Substitutions in a minibinder against rubrerythrin

The target is rubrerythrin, a non-heme iron protein associated with protection from oxidative stress. Its binding site is a helical surface with an adjoining loop, mixing hydrophobic and charged side chains.

Target sequence: MSTLINLCKAFAGESQARNRYLIYSKAAAKEGLDVIAKLFVETADQEGTHARLLFEMIQSLKKEGQETPKIEAEVPIDFGDTATNLMAAIAGETYEHTIMYPEFAKVAKEEGHTLIATKLNLITRAEENHHARYQKILDELKANNLYKKDSKVFWVCRECGFIFEGTQAPKNCPLCGMPGDYFRIKVDI

The starting binder has 67 residues and three helices: RRRRRLSRNELFRRAQRLYRRRQREAARSGRSSSSRRNTFAGAFDEAFLRYQGDLSAEQRRRLERAL

Predicted structure:
Amino acid sequence: MSTLINLCKAFAGESQARNRYLIYSKAAAKEGLDVIAKLFVETADQEGTHARLLFEMIQSLKKEGQETPKIEAEVPIDFGDTATNLMAAIAGETYEHTIMYPEFAKVAKEEGHTLIATKLNLITRAEENHHARYQKILDELKANNLYKKDSKVFWVCRECGFIFEGTQAPKNCPLCGMPGDYFRIKVDI
Amino acid sequence: RRRRRLSRNELFRRAQRLYRRRQREAARSGRSSSSRRNTFAGAFDEAFLRYQGDLSAEQRRRLERAL
């Protein structure tokens, strides 16, 4: 059954992506890029949820006495500084939302698995968000715009909630003392 | 003239080189680089279109629209 094998491929892909993003997070933290380290962890958790959903779909399709599925997979292995790791994440997200999930959703629909096809298309939308977030923060990293902006903005310390208005995050939080990489742009929602 | 399909790791490395070249060119010219072409996503999509021989017409159009 092509859909069962496709779900196994996606499960393996999401599982390895989750682990890669946790590894990238540690590298970002060592580089003093806490906002990016946090984004990697959040996205890793979301890939873990995708992996769980895929595994549940596998349970819904497997037959009694199902033979162990065997798959072939490419493993992204490039690793480096945070800019390199963001590029690797973007490449993986491009593959997932442009190629893999749309094709697997199409096959699932053709095979009469309408609910699975719907879920795979919804996952595609989540992966588009992952892609956009990674691209945006890579652009900010390369432009030196993570902790400074062209005009005054509000900055929030992620440790203690202190709010600062300026073109640049403080070097240290004046309330709790945490390093300036704990600041992010204030989100009003 | 069929292009050899590259692995995901080979595609990534080509896109990375293209992106870094475009970043250096933008820095030397002093022009603001706001086009998607100059993002890493744009460089990767171009590498995908050029070196991924198994794309369906729909997959190709999707990538081309993103560029």

All structures and binding outcomes here are predictions, not measurements. Each mutant is compared with the baseline, the best design so far. Substitutions are always in the binder and come in pairs, so their individual effects can only be inferred.

We begin with F40W and Q59N. The binder's Phe40, in helix 2, packs against target Met87 and Ile90, while its Gln59, in helix 3, rests on target Ile99. With these substitutions, the binder ends up with far worse predicted binding, and the baseline stays. No reliable bound arrangement emerges, so contacts cannot tell us whether the larger ring or the shorter amide is responsible.

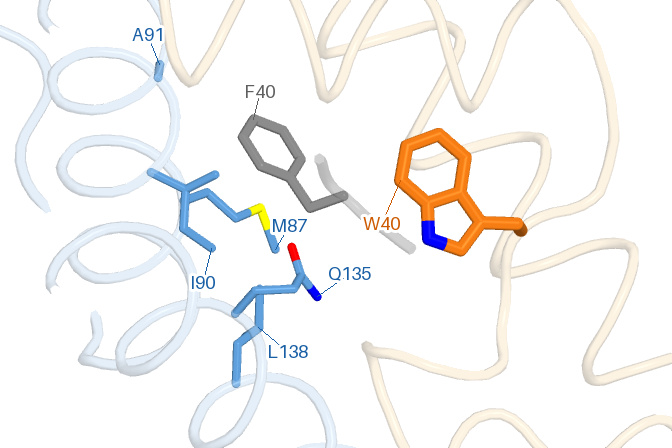
F40W near target Met87, Ile90 and Leu138, overlaid on the earlier pose, with the old side chain gray, the new one orange and target residues blue. Here and below, any dashes link polar atoms that lie close in one sampled model; a bond that most other predictions lack is treated as absent in the text.

The next mutant pairs F40W with R13H. The binder's Arg13, in helix 1, lies against target Asp78 and forms a salt bridge with it. The prediction is a worse binder, and the pair is dropped. Trp40 keeps the old contacts, reaches target Leu138 and hydrogen bonds to the Met87 backbone, so tryptophan can fit. His13, shorter and mostly uncharged, only grazes Asp78, making the lost salt bridge a plausible cost.

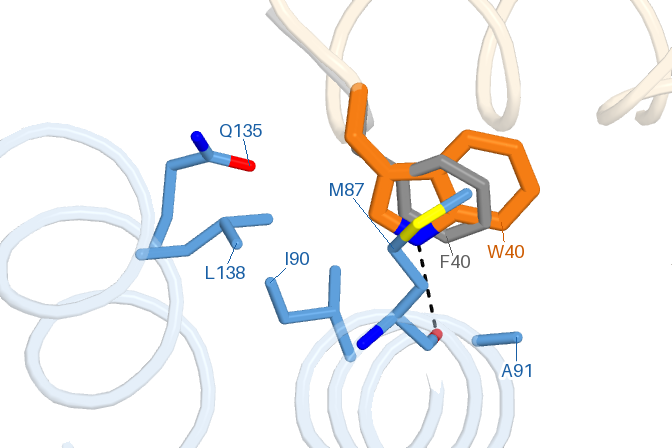
F40W beside target Met87, Ile90 and Leu138.

Now consider R20N and A47V. The binder's Arg20, in helix 1, hydrogen bonds to target Thr84, and its Ala47, in helix 2, has no lasting target contact. The pair is predicted to be favorable and enters the baseline. Asn20 just brushes target Met87, Val47 stays off the target, and the binder's Gln16 takes over the bond to Thr84. With one hydrogen bond traded for another, the contacts do not clearly explain the gain.

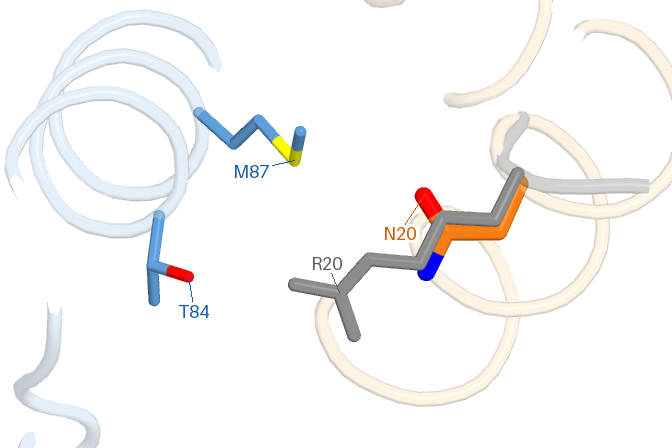
R20N near target Thr84 and Met87.

T39R and F40I change neighbors: the binder's loop residue Thr39 touches target Gln135, and Phe40 covers target Met87 and Ile90. Here the binder ends up binding far worse in the prediction, so neither is kept. Arg39 finds no stable partner, Ile40 only skims target Asp139, and the binder shifts, losing its Ala41 backbone bond to Gln135. A branched aliphatic side chain may be a poor replacement for a broad ring on this patch.

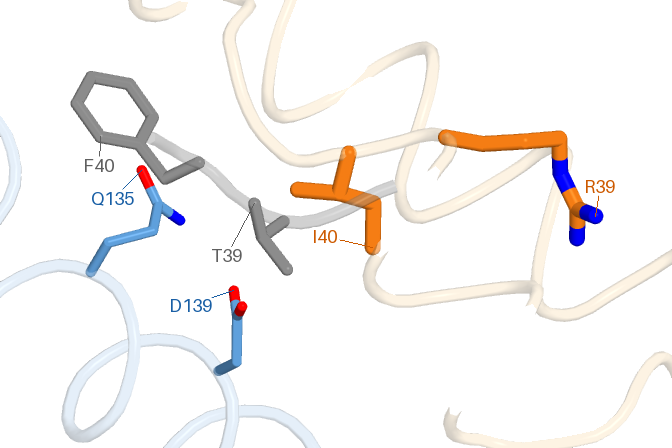
F40I and T39R near target Gln135 and Asp139, with the old binder overlaid on the new pose.

Next come R5K and F48L. Arg5, in the binder's opening loop, forms a salt bridge with target Glu74, and Phe48, in helix 2, leans on target Ile99. This is probably a better binder, according to the model, and it becomes the baseline. Lys5 leaves the target and Leu48 lightly touches target Thr94. The binder's Gln16 loses its bond to Thr84, but its Gln59 gains one to the Ile99 backbone. The smaller leucine may let helix 3 settle closer.

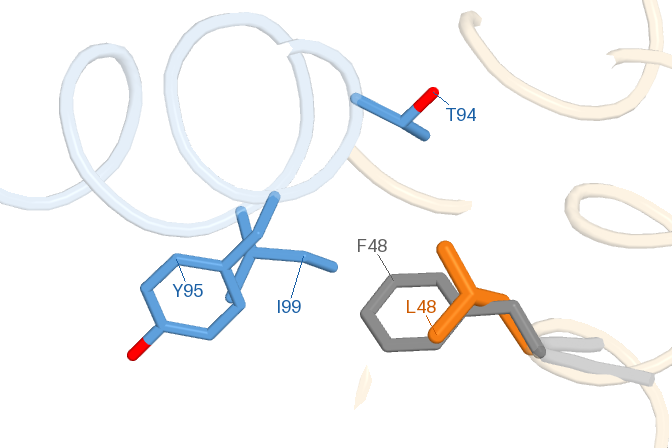
F48L with target Thr94, Tyr95 and Ile99.

In the mutant with Y19I and A41Y, the binder's helix 1 gives up Tyr19, which contacts target Met87 and Lys142, and helix 2 gives up Ala41, which packs against Gln135 and bonds to it through the backbone. The combination is predicted to be strongly unfavorable and is discarded. Tyr41 keeps those contacts and adds target His131, but Ile19 scarcely reaches Met87. Lost aromatic cover at 19 or excess bulk at 41 could be the cause.

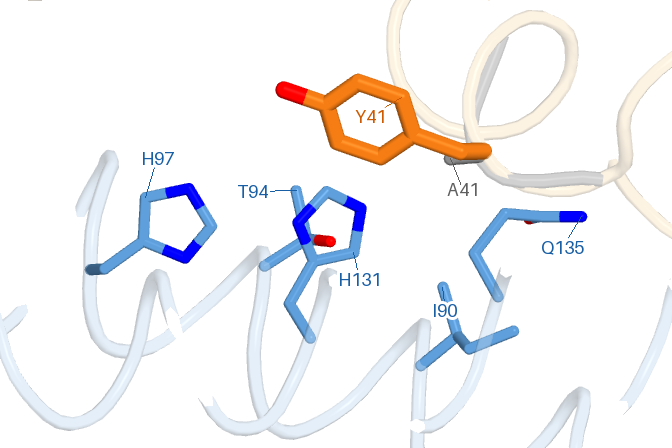
A41Y among target Ile90, Thr94, His131 and Gln135.

R8M and Y19F both fall in helix 1. The binder's Arg8 packs against target Glu74 and Tyr95 and makes a backbone hydrogen bond with Glu74, though it sits near the like charge of target Arg20. Tyr19 touches target Met87 and Lys142. As for this pair, computed binding ends up far worse, and the baseline stands. The complex has no dependable pose. Since Phe19 loses only a hydroxyl, replacing arginine is the likelier cause.

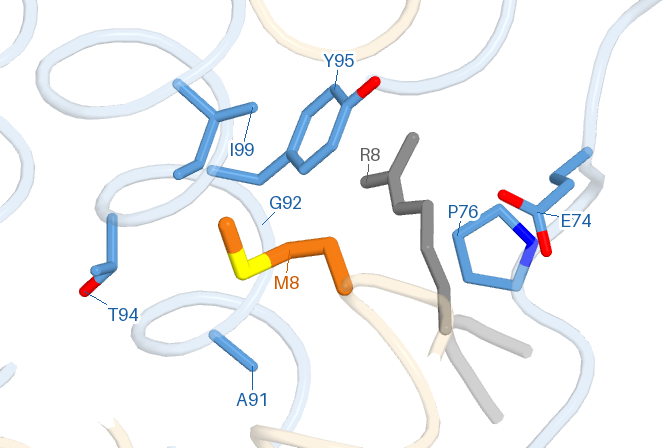
R8M near target Glu74, Pro76 and Tyr95, overlaid on the earlier pose.

N20L and L48I alter binder residues that make only glancing contact, Asn20 with target Met87 and Leu48 with target Thr94. The model suggests a worse binder, so both are set aside. The new side chains also touch only lightly, and the binder's Arg62 comes off target Thr98. Isoleucine branches near the backbone and suits helices less well than leucine, which might disturb the local packing.

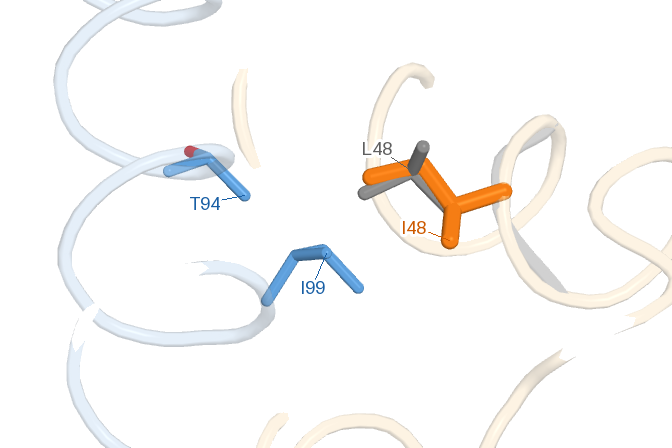
L48I near target Thr94 and Ile99.

Take R8H with A41R, replacing the binder's arginine beside target Glu74 and Tyr95 and its alanine against Gln135. These are unfavorable for predicted binding and are not retained. His8 preserves the backbone bond but packs on target Pro76 and Ala91 instead. Arg41 keeps its backbone bond too and lies against target His131, while the binder's Arg62 loses a salt bridge to target Glu128. Histidine seems an incomplete substitute for arginine's reach, though Arg41 may share the blame.

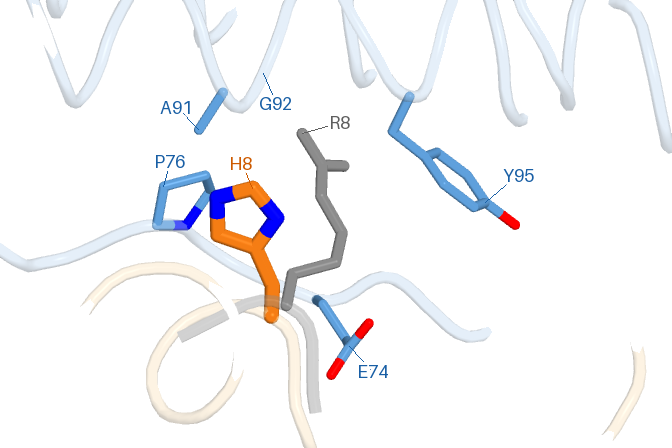
R8H with target Glu74, Pro76, Ala91 and Tyr95.

R8L and F12V lie a turn apart in helix 1. The binder's Arg8 meets target Glu74 and Tyr95, and its Phe12 spans target Asp78, Met87 and Ala88. With both replaced, the binder ends up far worse in predicted binding, and the baseline is unchanged. Its placement becomes uncertain, perhaps because shortening two adjacent contact residues leaves the helix too little to rest on.

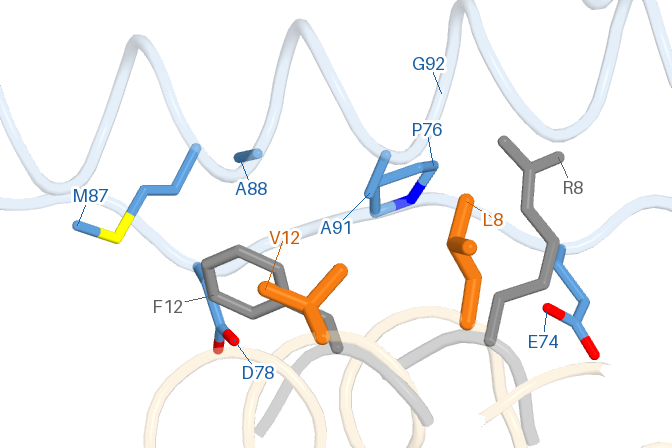
R8L and F12V near target Glu74, Asp78, Met87 and Ala88.

Another mutant carries F44Y and Q52G. Phe44, in the binder's helix 2, packs against target Ala91 and Thr94, and Gln52, in the following loop, grazes target Ile99. The predicted result is a better binder, and both substitutions are carried forward. Tyr44 keeps the same partners, Gly52 makes no lasting contact, and the binder's Leu48 now packs on Ile99. Glycine may ease the turn between helices. No hydrogen bond to the target appears for the added hydroxyl.

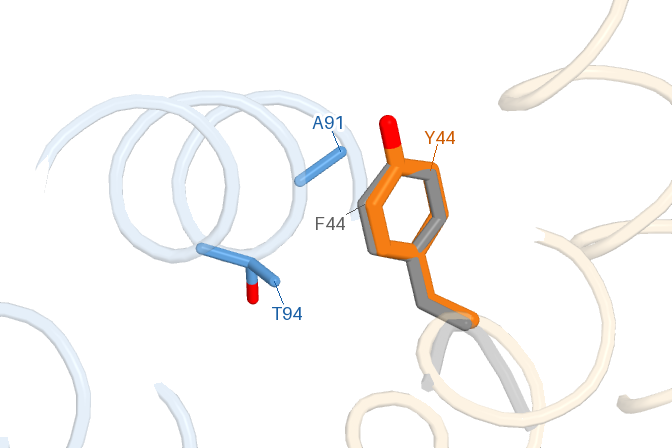
F44Y against target Ala91 and Thr94.

Consider D45A and A66L. Asp45, in the binder's helix 2, just touches target Thr94, while Ala66, in helix 3, has no stable contact. The pair is predicted to be roughly neutral, so we keep the baseline. Ala45 sits clear of the target and Leu66 reaches target His97 and His131, but the binder's Leu48 slips off Ile99 and its Arg8 off Pro76. Gains and losses may cancel.

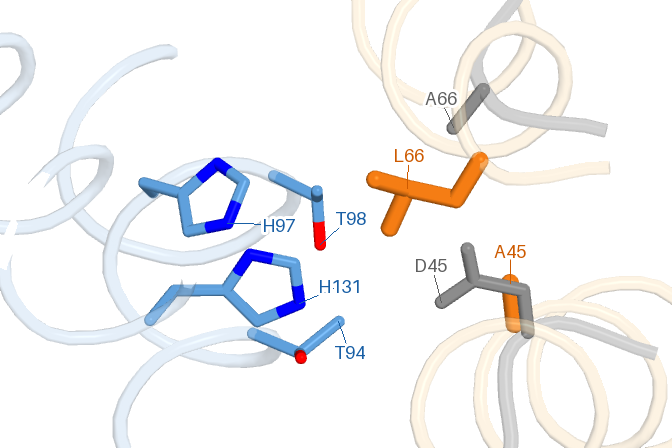
A66L and D45A near target Thr94, His97 and His131.

N9R and Q59Y replace two binder amides that hydrogen bond to the target backbone, Asn9 of helix 1 at Val75 and Ile77, and Gln59 at Ile99. The binder ends up binding far worse in the model, and the pair is rejected. Arg9 merely brushes target Asp78, and Tyr59 packs on target Thr98 and Pro102. The binder's Arg8 exchanges its backbone bond with Glu74 for a salt bridge. These new contacts apparently cannot replace well-aligned backbone hydrogen bonds.

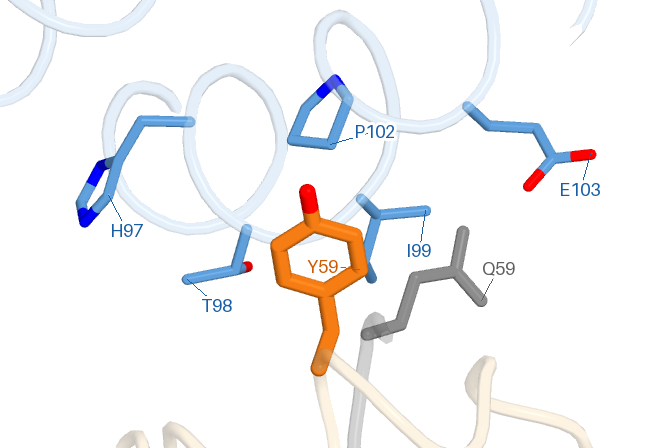
Q59Y near target Thr98, Ile99 and Pro102.

R13N and R62W each remove a salt bridge. The binder's Arg13 pairs with target Asp78, and its Arg62, in helix 3, pairs with target Glu128 while lying across Thr98 and Pro102. This is expected to be a far worse binder and is not adopted. Asn13 hardly reaches Asp78, Trp62 packs on target His97 and Thr98, and the binder's Asn9 loses its bonds to the target loop. As with His13, a short, largely neutral residue seems ill suited to the carboxylate.

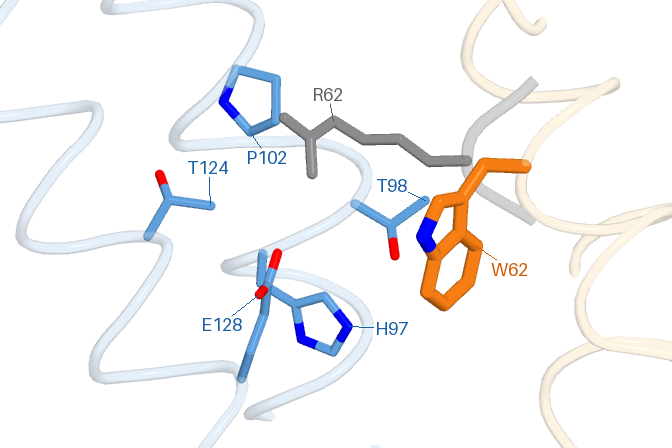
R62W with target His97, Thr98, Pro102 and Glu128.

R8E and Q59E introduce acids where the binder's Arg8 contacts target Glu74, Pro76 and Tyr95 and its Gln59 bonds to the Ile99 backbone. Together they are strongly unfavorable for computed binding, and the baseline holds. No convincing pose is found. Glu8 might be repelled by Glu74, and glutamate at 59 lacks the amide's ability to donate a hydrogen bond.

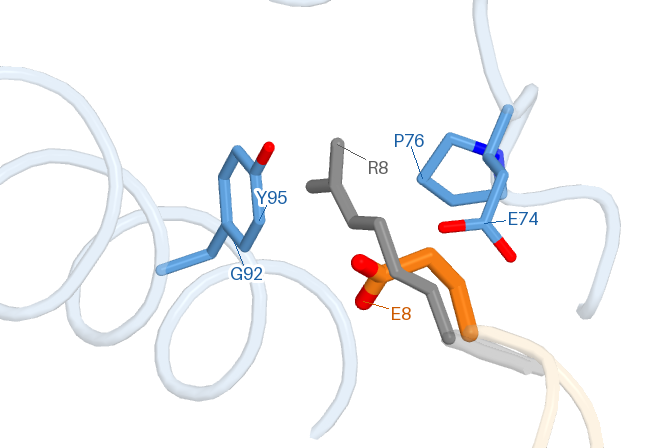
R8E near target Glu74, Pro76 and Tyr95, overlaid on the earlier pose.

With F12L and E58D, the binder changes its ring against target Asp78, Met87 and Ala88, and a helix 3 glutamate that skims target Pro102. Predicted binding ends up far worse, so neither stays. Both new residues keep the same partners, yet the binder's Asn9 loses its bonds to target Val75 and Ile77. The ring may help position helix 1 against that loop, although aspartate could also weaken helix 3.

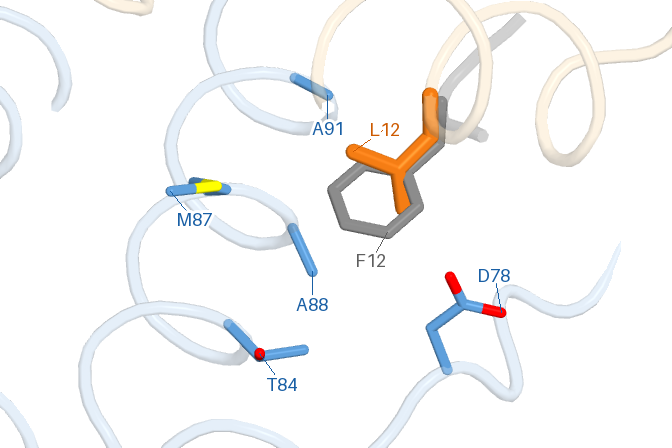
F12L against target Asp78, Met87 and Ala88.

Now take R36Q and L63Y. The binder's loop residue Arg36 grazes target His131, and Leu63, in helix 3, packs on target Thr98. The model points to a far worse binder, and both are left out. Neither new residue holds a target contact, while the binder's Gln59 leaves Ile99 and its Arg62 leaves Pro102. Tyrosine may be too bulky here, displacing helix 3.

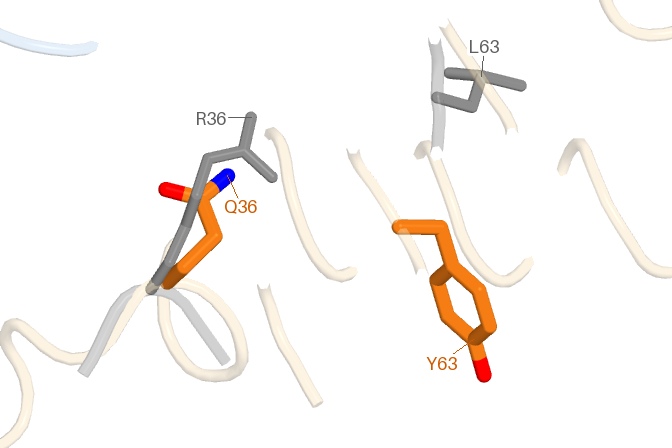
L63Y and R36Q, with the old binder overlaid on the new pose and no target residue close enough to draw.

The best design overall carries R5K, R20N, F44Y, A47V, F48L and Q52G. Its interface is modelled with confidence, and it is predicted to bind far better than the starting binder.

Final sequence: RRRRKLSRNELFRRAQRLYNRRQREAARSGRSSSSRRNTFAGAYDEVLLRYGGDLSAEQRRRLERAL

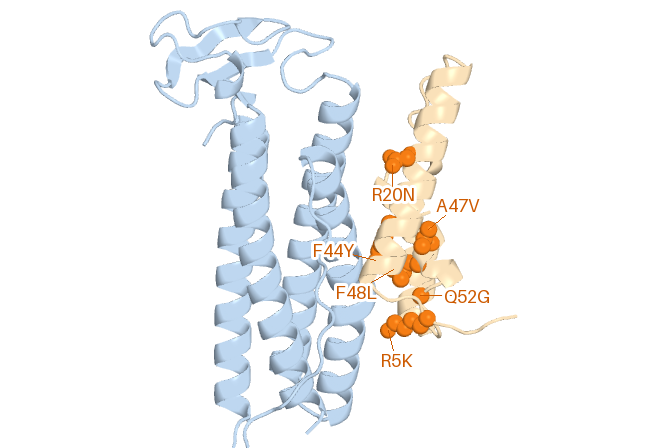
The final complex, with the target pale blue, the binder pale orange and the side chains that differ from the start as orange spheres.

For this target, the predictions favor aromatic rings in the middle of the interface: binder Phe12 and Phe40 around target Met87, Tyr19 beside them, and Tyr44 over target Ala91 and Thr94. They favor arginine at binder positions 8, 13 and 62, by target Glu74, Asp78 and Glu128, and the amides Asn9 and Gln59 for bonding to exposed target backbone. Leucine suits binder positions 48 and 63, against target Ile99 and Thr98, and the small Thr39 and Ala41 suit target Gln135.

The predicted gains come from changing peripheral residues or making conservative swaps while these contacts stay in place. With the caution that every substitution had a partner, the predictions argue against shrinking the rings at 12, 19 and 40, replacing the interface arginines or amides, and adding bulk at 41 or 63, even when a new side chain picks up contacts of its own.